# Substitutions in a minibinder against Microbacterium glutaminase

The starting design is a helical minibinder of 72 residues, and its target is glutaminase from Microbacterium. All structures and outcomes here come from computational prediction, and none has been measured experimentally.

Target sequence: MSTAAVLDAARGRLVGAPQEAIGELLAPRRILGMARAPRIVRHGRAWHLGVLLLTDDAVLGTGEILRAREAAPRGFTAESQRRRAELAGAARRGGFAEGETVHIGWEVLDVDAVDRGAASGPLALRDGVPSVRWSSTGGLVPLESYLADRVDLLLHPPGGAT

Starting design: MRTEAERERRRFFEIEFALDRMEFLDDDERERRFARFLRRRFGDELIRRFLRQLERVFDGRLRGFERIFFGR

This is the structural model for those sequences.
């Protein structure tokens, strides 16, 4: 079964399932000496399936996950928390609702290239089977098995995870 | 019938699912909520048994986890 066919089968199971927003971070631009604050603009929605974001007609590799949030007074010194707060604010400036989950830094994956034997992000063939690398320490697992589990998790979340 | 490898992989997917929904939290709150999720979902004994494997798979996402489960 081709990579595209495996993905289409998953799409069929996901009708009505929750989706999350995908966005694109716009770098600051300078216009006559004015720097504009960064903002994240809406690009669409996708089903979030682990290392993959699945849309009606594409599959993306994941990047960063944000929650849009009005900027709060600074109170923490960790650089990673400061960066996350700045990105959360950029999402609010781009019109995302308070508390809305947004993915940025995602990558469109080339499904046809995978079926020809090339890798695309986490996707590749293993022994002719569409497969995904879901962990930096693990090998490739069959994409169909991965999606069966990830679709099930999205439809039936474990208690305490939502 | 699921193999042991498939059951183990499913547990990691559940853990990743939870971590992805906690990504935006402060480190302390993320550690507390995540520890509570793990205890409730898998129990202390299973978590202790697989601790090193969890740390390898989720490198950097589980800071403070040992402190909560082992007092350190």
């Amino acid at each position: 079964m081709s990579t595209a066919a495996v993905l289409d089968a998953a799409r069929g199971r996901l009708v009505g399932a929750p989706q999350e927003a995908i966005g694109e971070l716009l770098a600051p631009r300078r216009i006559l000496g004015m720097a504009r604050a960064p903002r994240i603009v809406r690009h669409g929605r996708a089903w979030h399936l682990g290392v993959l974001l699945l849309t009606d007609d594409a599959v993306l590799g994941t990047g960063e996950i944000l929650r849009a949030r009005e900027a709060a007074p600074r109170g923490f010194t960790a650089e990673s928390q400061r960066r996350r707060a700045e990105l959360a604010g950029a999402a609010r400036r781009g019109g995302f609702a308070e508390g809305e989950t947004v993915h940025i830094g995602w990558e469109v994956l080339d499904v046809d290239a995978v079926d020809r034997g090339a890798a695309s992000g986490p996707l590749a063939l293993r022994d002719g089977v569409p497969s995904v690398r879901w962990s930096s320490t693990g090998g490739l697992v069959p994409l169909e098995s991965y999606l069966a589990d990830r679709v099930d998790l999205l439809l039936h979340p474990p208690g305490g995870a939502t | 019938m699921r193999t042991e490898a498939e059951r183990e992989r499913r547990r990691f997917f559940e853990i990743e699912f939870a971590l992805d929904r906690m990504e935006f939290l402060d480190d302390d709150e993320r550690e507390r909520r995540f520890a509570r999720f793990l205890r409730r979902r898998f129990g202390d004994e299973l978590i202790r048994r697989f601790l090193r494997q969890l740390e390898r798979v989720f490198d950097g996402r589980l800071r403070g986890f040992e402190r909560i489960f082992f007092g350190r």

The binder's first helix supplies most of the interface. Its Phe13 lies against target Trp134, Tyr146, Asp149 and Arg150, while its Phe17 covers Leu153 and the loop residues Pro157, Pro158 and Ala161. Salt bridges link binder Arg10 to target Asp149 and Asp152, binder Glu16 to target Arg150, and binder Arg21 to target Glu20. Each trial is compared with the parent sequence, meaning the best design so far.

## Trial 1: R9L, D20M

The pair R9L and D20M is predicted to be deleterious. In the first helix, Leu9 keeps the arginine's contact with target Trp134 but loses Val141, and Met20 meets target Ile65 where aspartate met His48. The binder also shifts, so the cost cannot be assigned to either substitution.

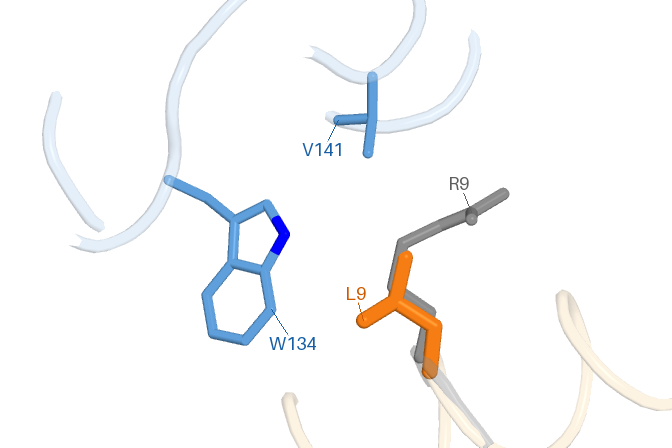
R9L beside target Trp134 and Val141, with the old side chain in gray, the new one in orange and target residues in blue. Each close-up shows one of several predicted models, with close polar atoms joined by dashes; the description keeps to bonds found in a majority of the models.

## Trial 2: D20E, R56A, V57T

With D20E, R56A and V57T, computed binding is about unchanged. Glu20 stays against target His48 and adds a salt bridge to Arg150. In the third helix, position 56 remains marginal and Thr57 preserves the contact with target Trp134. Losses elsewhere, including binder Phe13's backbone hydrogen bond to Arg150, may offset the new bridge.

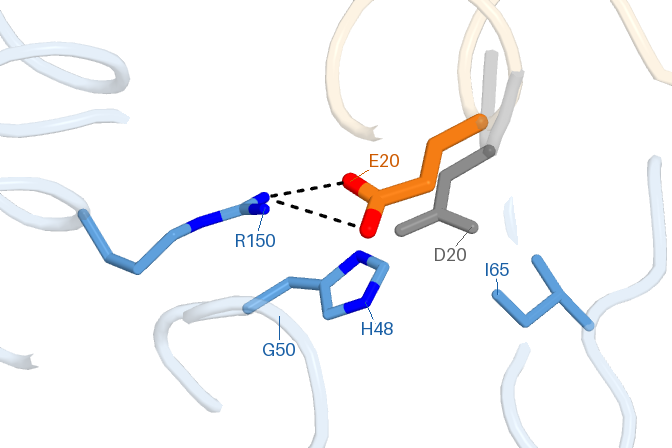
D20E with target His48, Gly50, Ile65 and Arg150.

## Trial 3: D20N, E66R

D20N with E66R is predicted to be neutral. Uncharged Asn20 only grazes target His48 and Ile65, and position 66, in the fourth helix, has no lasting contact in either form. This suggests that the binder's original Asp20 contributes little.

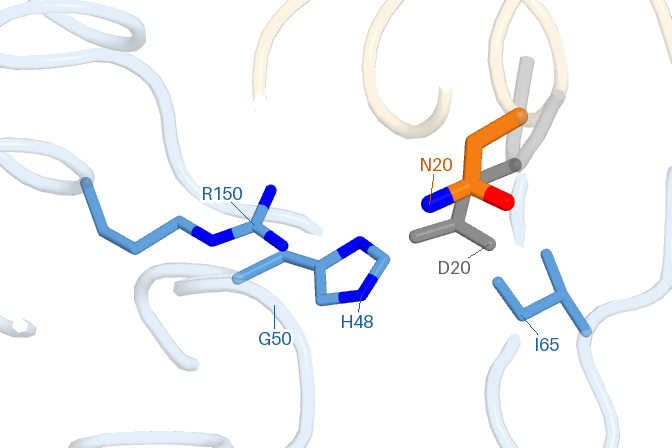
D20N near target His48, Ile65 and Arg150.

## Trial 4: R10K, F13L

Computed binding goes down with R10K and F13L. Leu13 retains the phenylalanine's partners, but Lys10 loses the salt bridges to target Asp149 and Asp152 and the contact with Leu153. Positive charge alone seems unable to replace arginine's broad guanidinium group, although the smaller side chain at 13 may share the cost.

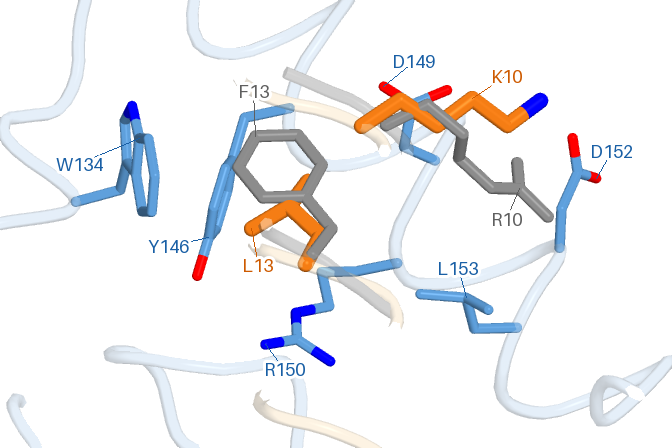
F13L and R10K among target Trp134, Tyr146, Asp149, Arg150, Asp152 and Leu153.

## Trial 5: F24W, F37Q

The variant with F24W and F37Q comes out level in the prediction. Loop residue 24 leaves target Arg67, and residue 37, in the second helix, leaves Pro158, Gly160 and Ala161. The shifted binder may compensate through new polar contacts, including a salt bridge from its Glu23 to target Arg69.

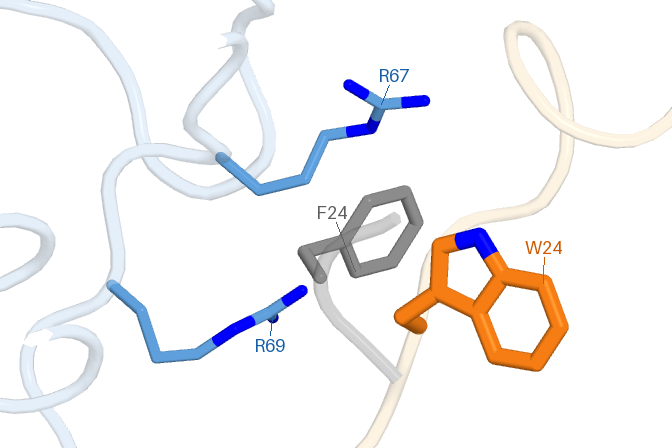
F24W with target Arg67 and Arg69.

## Trial 6: F12L, E31Q

Predicted affinity decreases with F12L and E31Q. Leu12 still touches target Trp134, and position 31 in the second helix stays off the interface, so the local contacts do not explain the result. The binder does shift, and its Glu14 loses target Leu153 and Pro158.

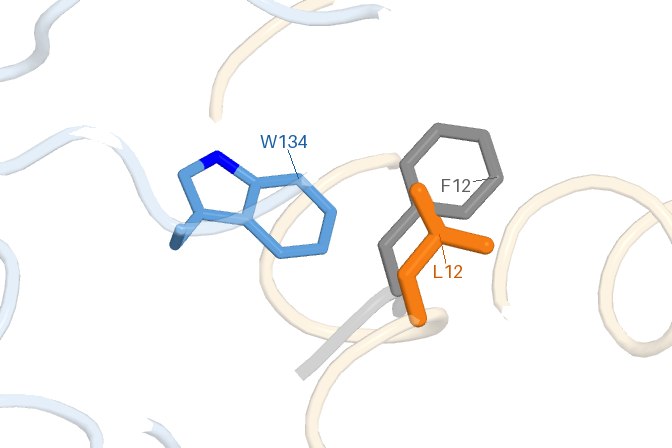
F12L next to target Trp134.

## Trial 7: R10Y, R30A

R10Y and R30A together leave predicted affinity about the same. Tyr10 lies along target Asp149 and Leu153 and hydrogen-bonds to Asp152, keeping all of arginine's partners without its charge. Binder position 30 has no stable contact before or after. Reach and hydrogen bonding may therefore matter more than charge at position 10.

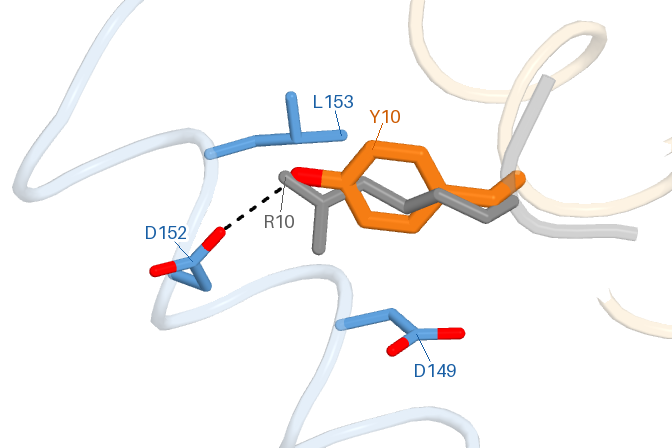
R10Y with target Asp149, Asp152 and Leu153.

## Trial 8: F13M, F17K

The combination of F13M and F17K is predicted to be strongly deleterious. Met13 gains target Leu153 but loses Trp134, and Lys17 only skims the surface around Leu153, Pro157 and Pro158 that phenylalanine covered. A charged amine is probably a poor match for this nonpolar patch, though both rings are removed at once.

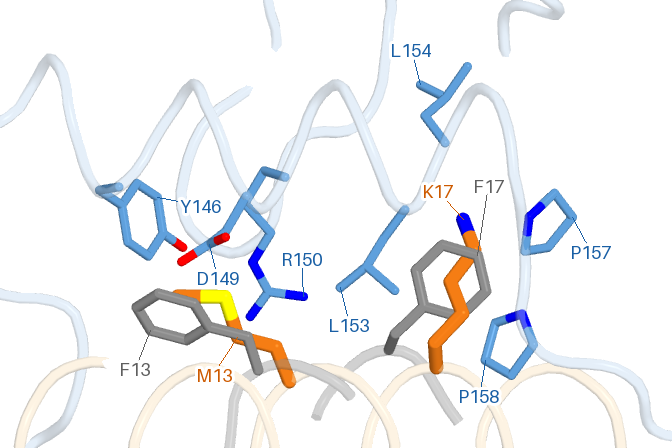
F13M and F17K with target Tyr146, Asp149, Arg150, Leu153, Pro157 and Pro158.

## Trial 9: F24E, D26Y

The loop substitutions F24E and D26Y are neutral in the prediction. Glu24 remains against target Arg67, and Tyr26 reaches new surface at Arg69, Pro73 and Phe76. As the binder shifts, its Phe17 loses target Ala161 and its Asp20 loses His48, which may cancel any gain.

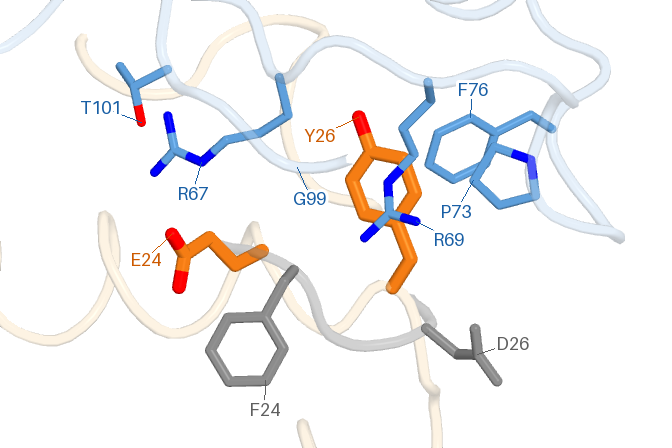
F24E and D26Y near target Arg67, Arg69, Pro73 and Phe76, with the old binder superposed on the new pose.

## Trial 10: R10I, E16N, R56W

The variant carrying R10I, E16N and R56W comes out behind in the prediction. Ile10 touches target Asp149 but cannot form salt bridges, and Asn16 holds Arg150 by a hydrogen bond in place of a charge pair. Trp56 picks up target Ser136 as the binder shifts, apparently too little to make up for the losses along the first helix.

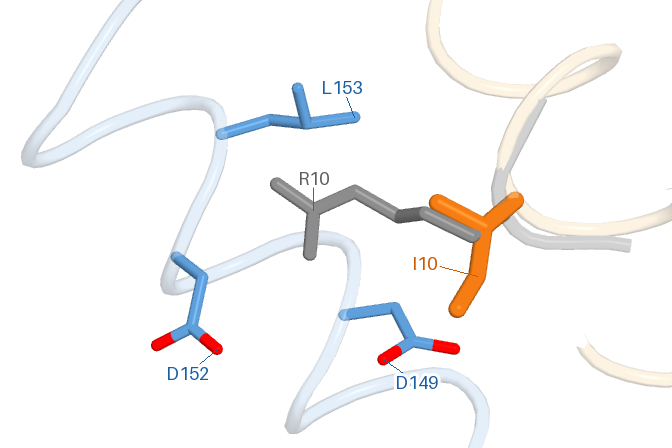
R10I beside target Asp149, Asp152 and Leu153.

## Trial 11: F12L, E16Q, D20E

Computed binding goes up with F12L, E16Q and D20E, and this variant replaces the starting design as the parent sequence. Gln16 gives up the salt bridge to target Arg150, but rests against Trp134 and hydrogen-bonds to its backbone, to Tyr146 and to Arg150. Glu20 now supplies the bridge to Arg150 while staying on His48, and Leu12 remains against Trp134.

Unlike a carboxylate, glutamine's amide can donate as well as accept hydrogen bonds, so positions 16 and 20 plausibly complement each other. F12L and D20E brought no predicted gain in their earlier combinations, but no variant isolates E16Q.

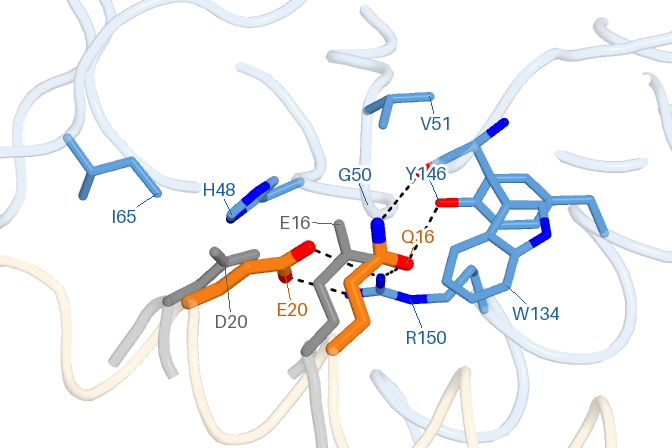
E16Q and D20E with target His48, Ile65, Trp134, Tyr146 and Arg150.

## Trial 12: E20D, F24I, F37I

Predicted affinity decreases sharply with E20D, F24I and F37I. The shorter Asp20 loses the bridge to target Arg150 and sits by His48, Ile65 and Arg67, while neither isoleucine keeps a lasting contact. The binder shifts and its Gln16 leaves target Trp134. Since Phe24 and Phe37 were replaced without net cost in trial 5, the lost bridge is a plausible cause, though isoleucine may also fit poorly.

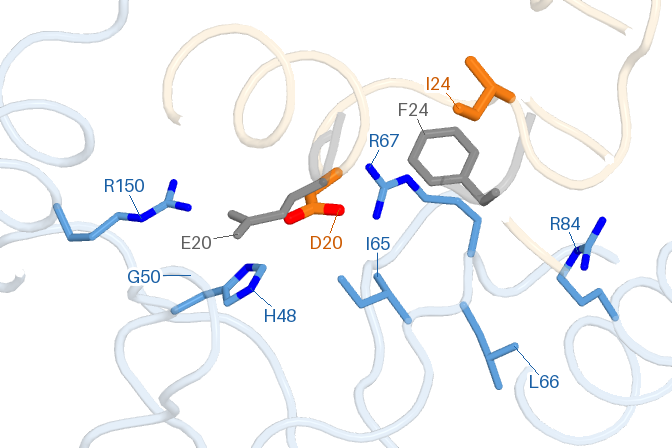
E20D and F24I with target His48, Ile65, Arg67 and Arg150.

## Trial 13: R2L, F17I, D26Y

With R2L, F17I and D26Y, the design scores far below the parent sequence in the prediction. Near the binder's N-terminus, Leu2 forfeits a salt bridge to target Asp149. Ile17 keeps target Leu153 and Pro158 but loses Arg150, Pro157 and Ala161, while Tyr26 meets Arg69 and Pro73 in a different binding pose. Together with trial 8, this suggests that the ring at 17 helps seat the helix.

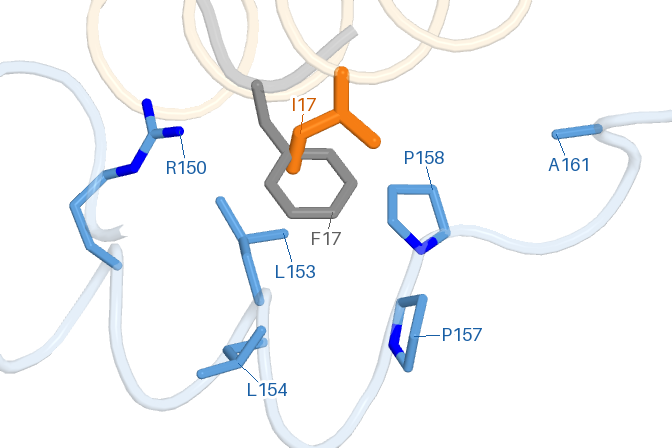
F17I among target Arg150, Leu153, Pro157, Pro158 and Ala161.

## Trial 14: R21P, L25F

R21P with L25F is predicted to be highly deleterious. Pro21 loses the salt bridge to target Glu20 and the contact with Ala161, and Phe25 in the loop finds no stable partner. Proline lacks a backbone amide hydrogen and may distort the end of the first helix. That would fit the shifted pose, in which binder Gln16 parts from target Trp134 and Tyr146.

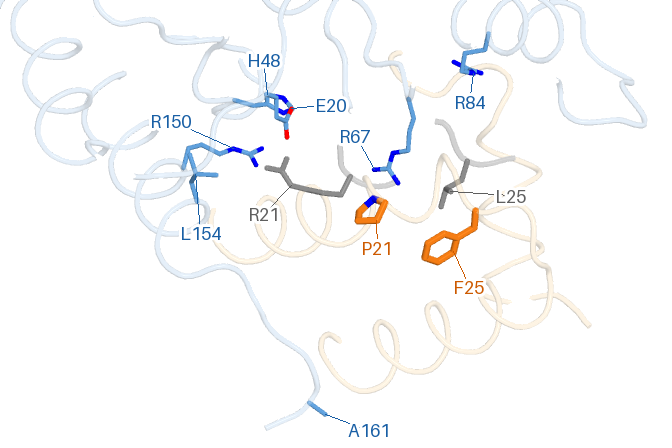
R21P and L25F with target Glu20, Arg67, Arg84, Arg150 and Ala161.

## Trial 15: R10I, L12F, R40K

Computed binding goes down steeply with R10I, L12F and R40K. Ile10 merely brushes target Asp149, giving up the salt bridges and Leu153. Phe12 touches target Trp134 as leucine did, though binder Gln16 no longer rests against that residue, and position 40 stays off the interface. The loss of Arg10 probably matters, as in trials 4 and 10, but the larger residue at 12 may contribute.

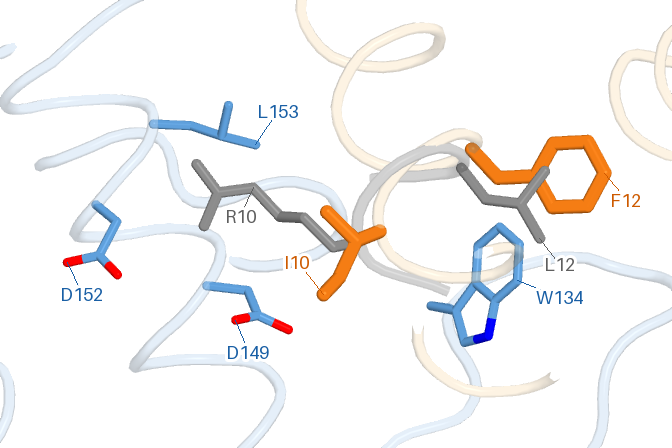
R10I and L12F with target Trp134, Asp149, Asp152 and Leu153.

## Trial 16: E20R, F24I

The E20R and F24I variant comes out far behind in the prediction. Binder Arg20 leaves target His48 and Arg150 to pair with the target's own Glu20, while Ile24 holds Arg67 and adds a backbone hydrogen bond to it. The binder shifts, and its Gln16 loses Trp134 and Tyr146. A salt bridge to another partner appears not to replace the one to Arg150.

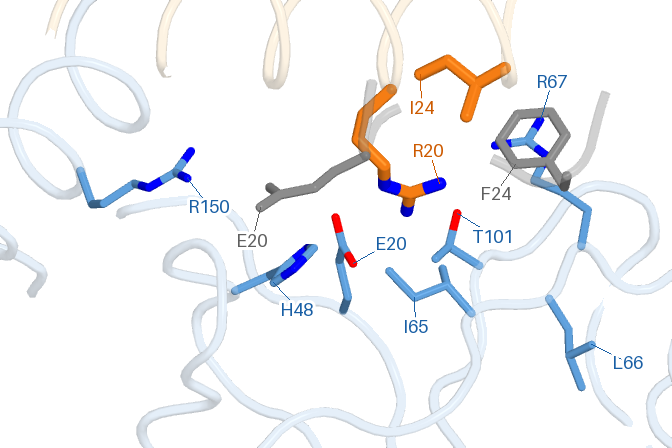
E20R and F24I near target Glu20, His48, Arg67 and Arg150.

## Trial 17: F13Y, I15V

F13Y with I15V is predicted to be beneficial, and both substitutions join the parent sequence. Tyr13 keeps the ring's contacts with target Trp134, Tyr146 and Asp149, and Val15, like isoleucine before it, has no stable target contact. Binder Glu23 gains a contact with target Ile65. No hydrogen bond from the new hydroxyl to the target appears, so the source of the gain remains unclear.

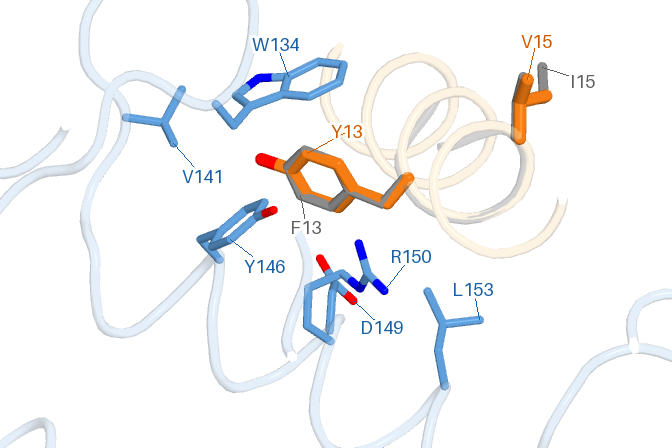
F13Y and I15V with target Trp134, Tyr146, Asp149 and Arg150.

## Trial 18: E20W, E23D

E20W and E23D bring a large decrease in predicted affinity. Trp20 trades target His48 and the Arg150 salt bridge for Ile65, which the shorter Asp23 no longer reaches. The binder shifts, its Gln16 loses the hydrogen bond to Tyr146, and its Phe17 leaves Arg150. As with methionine in trial 1, hydrophobic bulk seems ill suited to position 20.

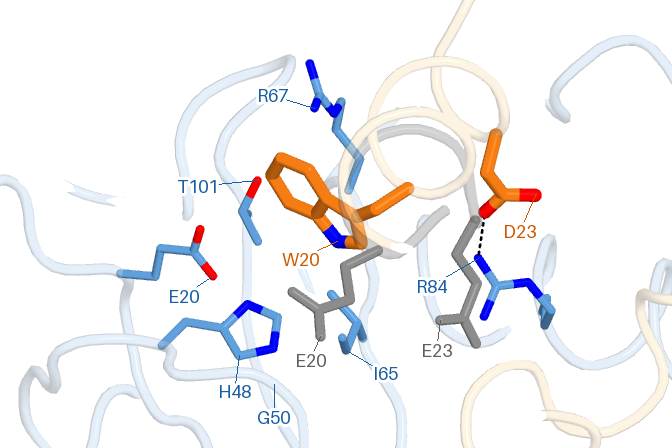
E20W and E23D with target Glu20, His48, Ile65 and Arg67.

## The final design

The best design is the variant from trial 17, which scores above the starting design in the prediction and has a confidently modelled interface. It carries F12L, F13Y, I15V, E16Q and D20E.

Final sequence: MRTEAERERRRLYEVQFALERMEFLDDDERERRFARFLRRRFGDELIRRFLRQLERVFDGRLRGFERIFFGR

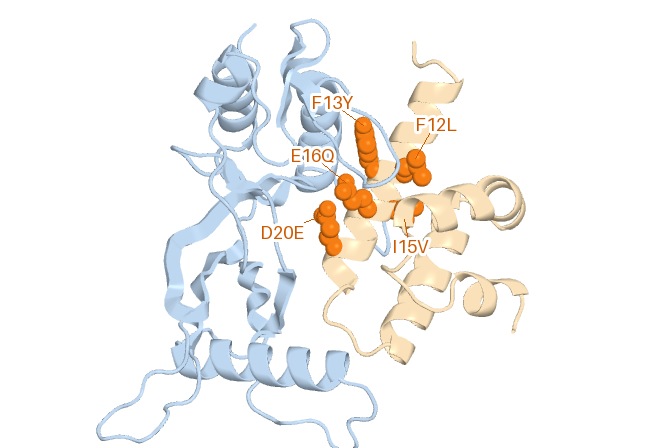
The whole final complex, with the target in pale blue, the binder in pale orange and side chains that differ from the start as orange spheres.

## What this target wants from a binder

The predictions favor an interface carried by one helix, chiefly through binder positions 10, 13, 16, 17, 20 and 21. Because every trial combines substitutions, the preference at each position is an inference.

Aromatic rings are favored at the center: tyrosine or phenylalanine at 13 against target Trp134 and Tyr146, and phenylalanine at 17 over Leu153, Pro157 and Pro158. Position 10 suits arginine or tyrosine, which lie along target Leu153 and reach Asp152 with a polar tip. Glutamine at 16 is favored together with glutamate at 20, the amide engaging target Trp134, Tyr146 and Arg150 while the acid pairs with Arg150 beside His48. Arginine at 21 adds a bridge to target Glu20.

The predictions disfavor variants with lysine or isoleucine at 10 or 17, leucine or methionine at 13, a bulky hydrophobic or positive residue at 20, or proline at 21. Positions 24 and 37 tolerate some replacements, but new contacts from the loop are not enough on their own. Most of the large predicted losses coincide with binder Gln16 loosening from target Trp134, so the favored designs keep that part of the helix in place.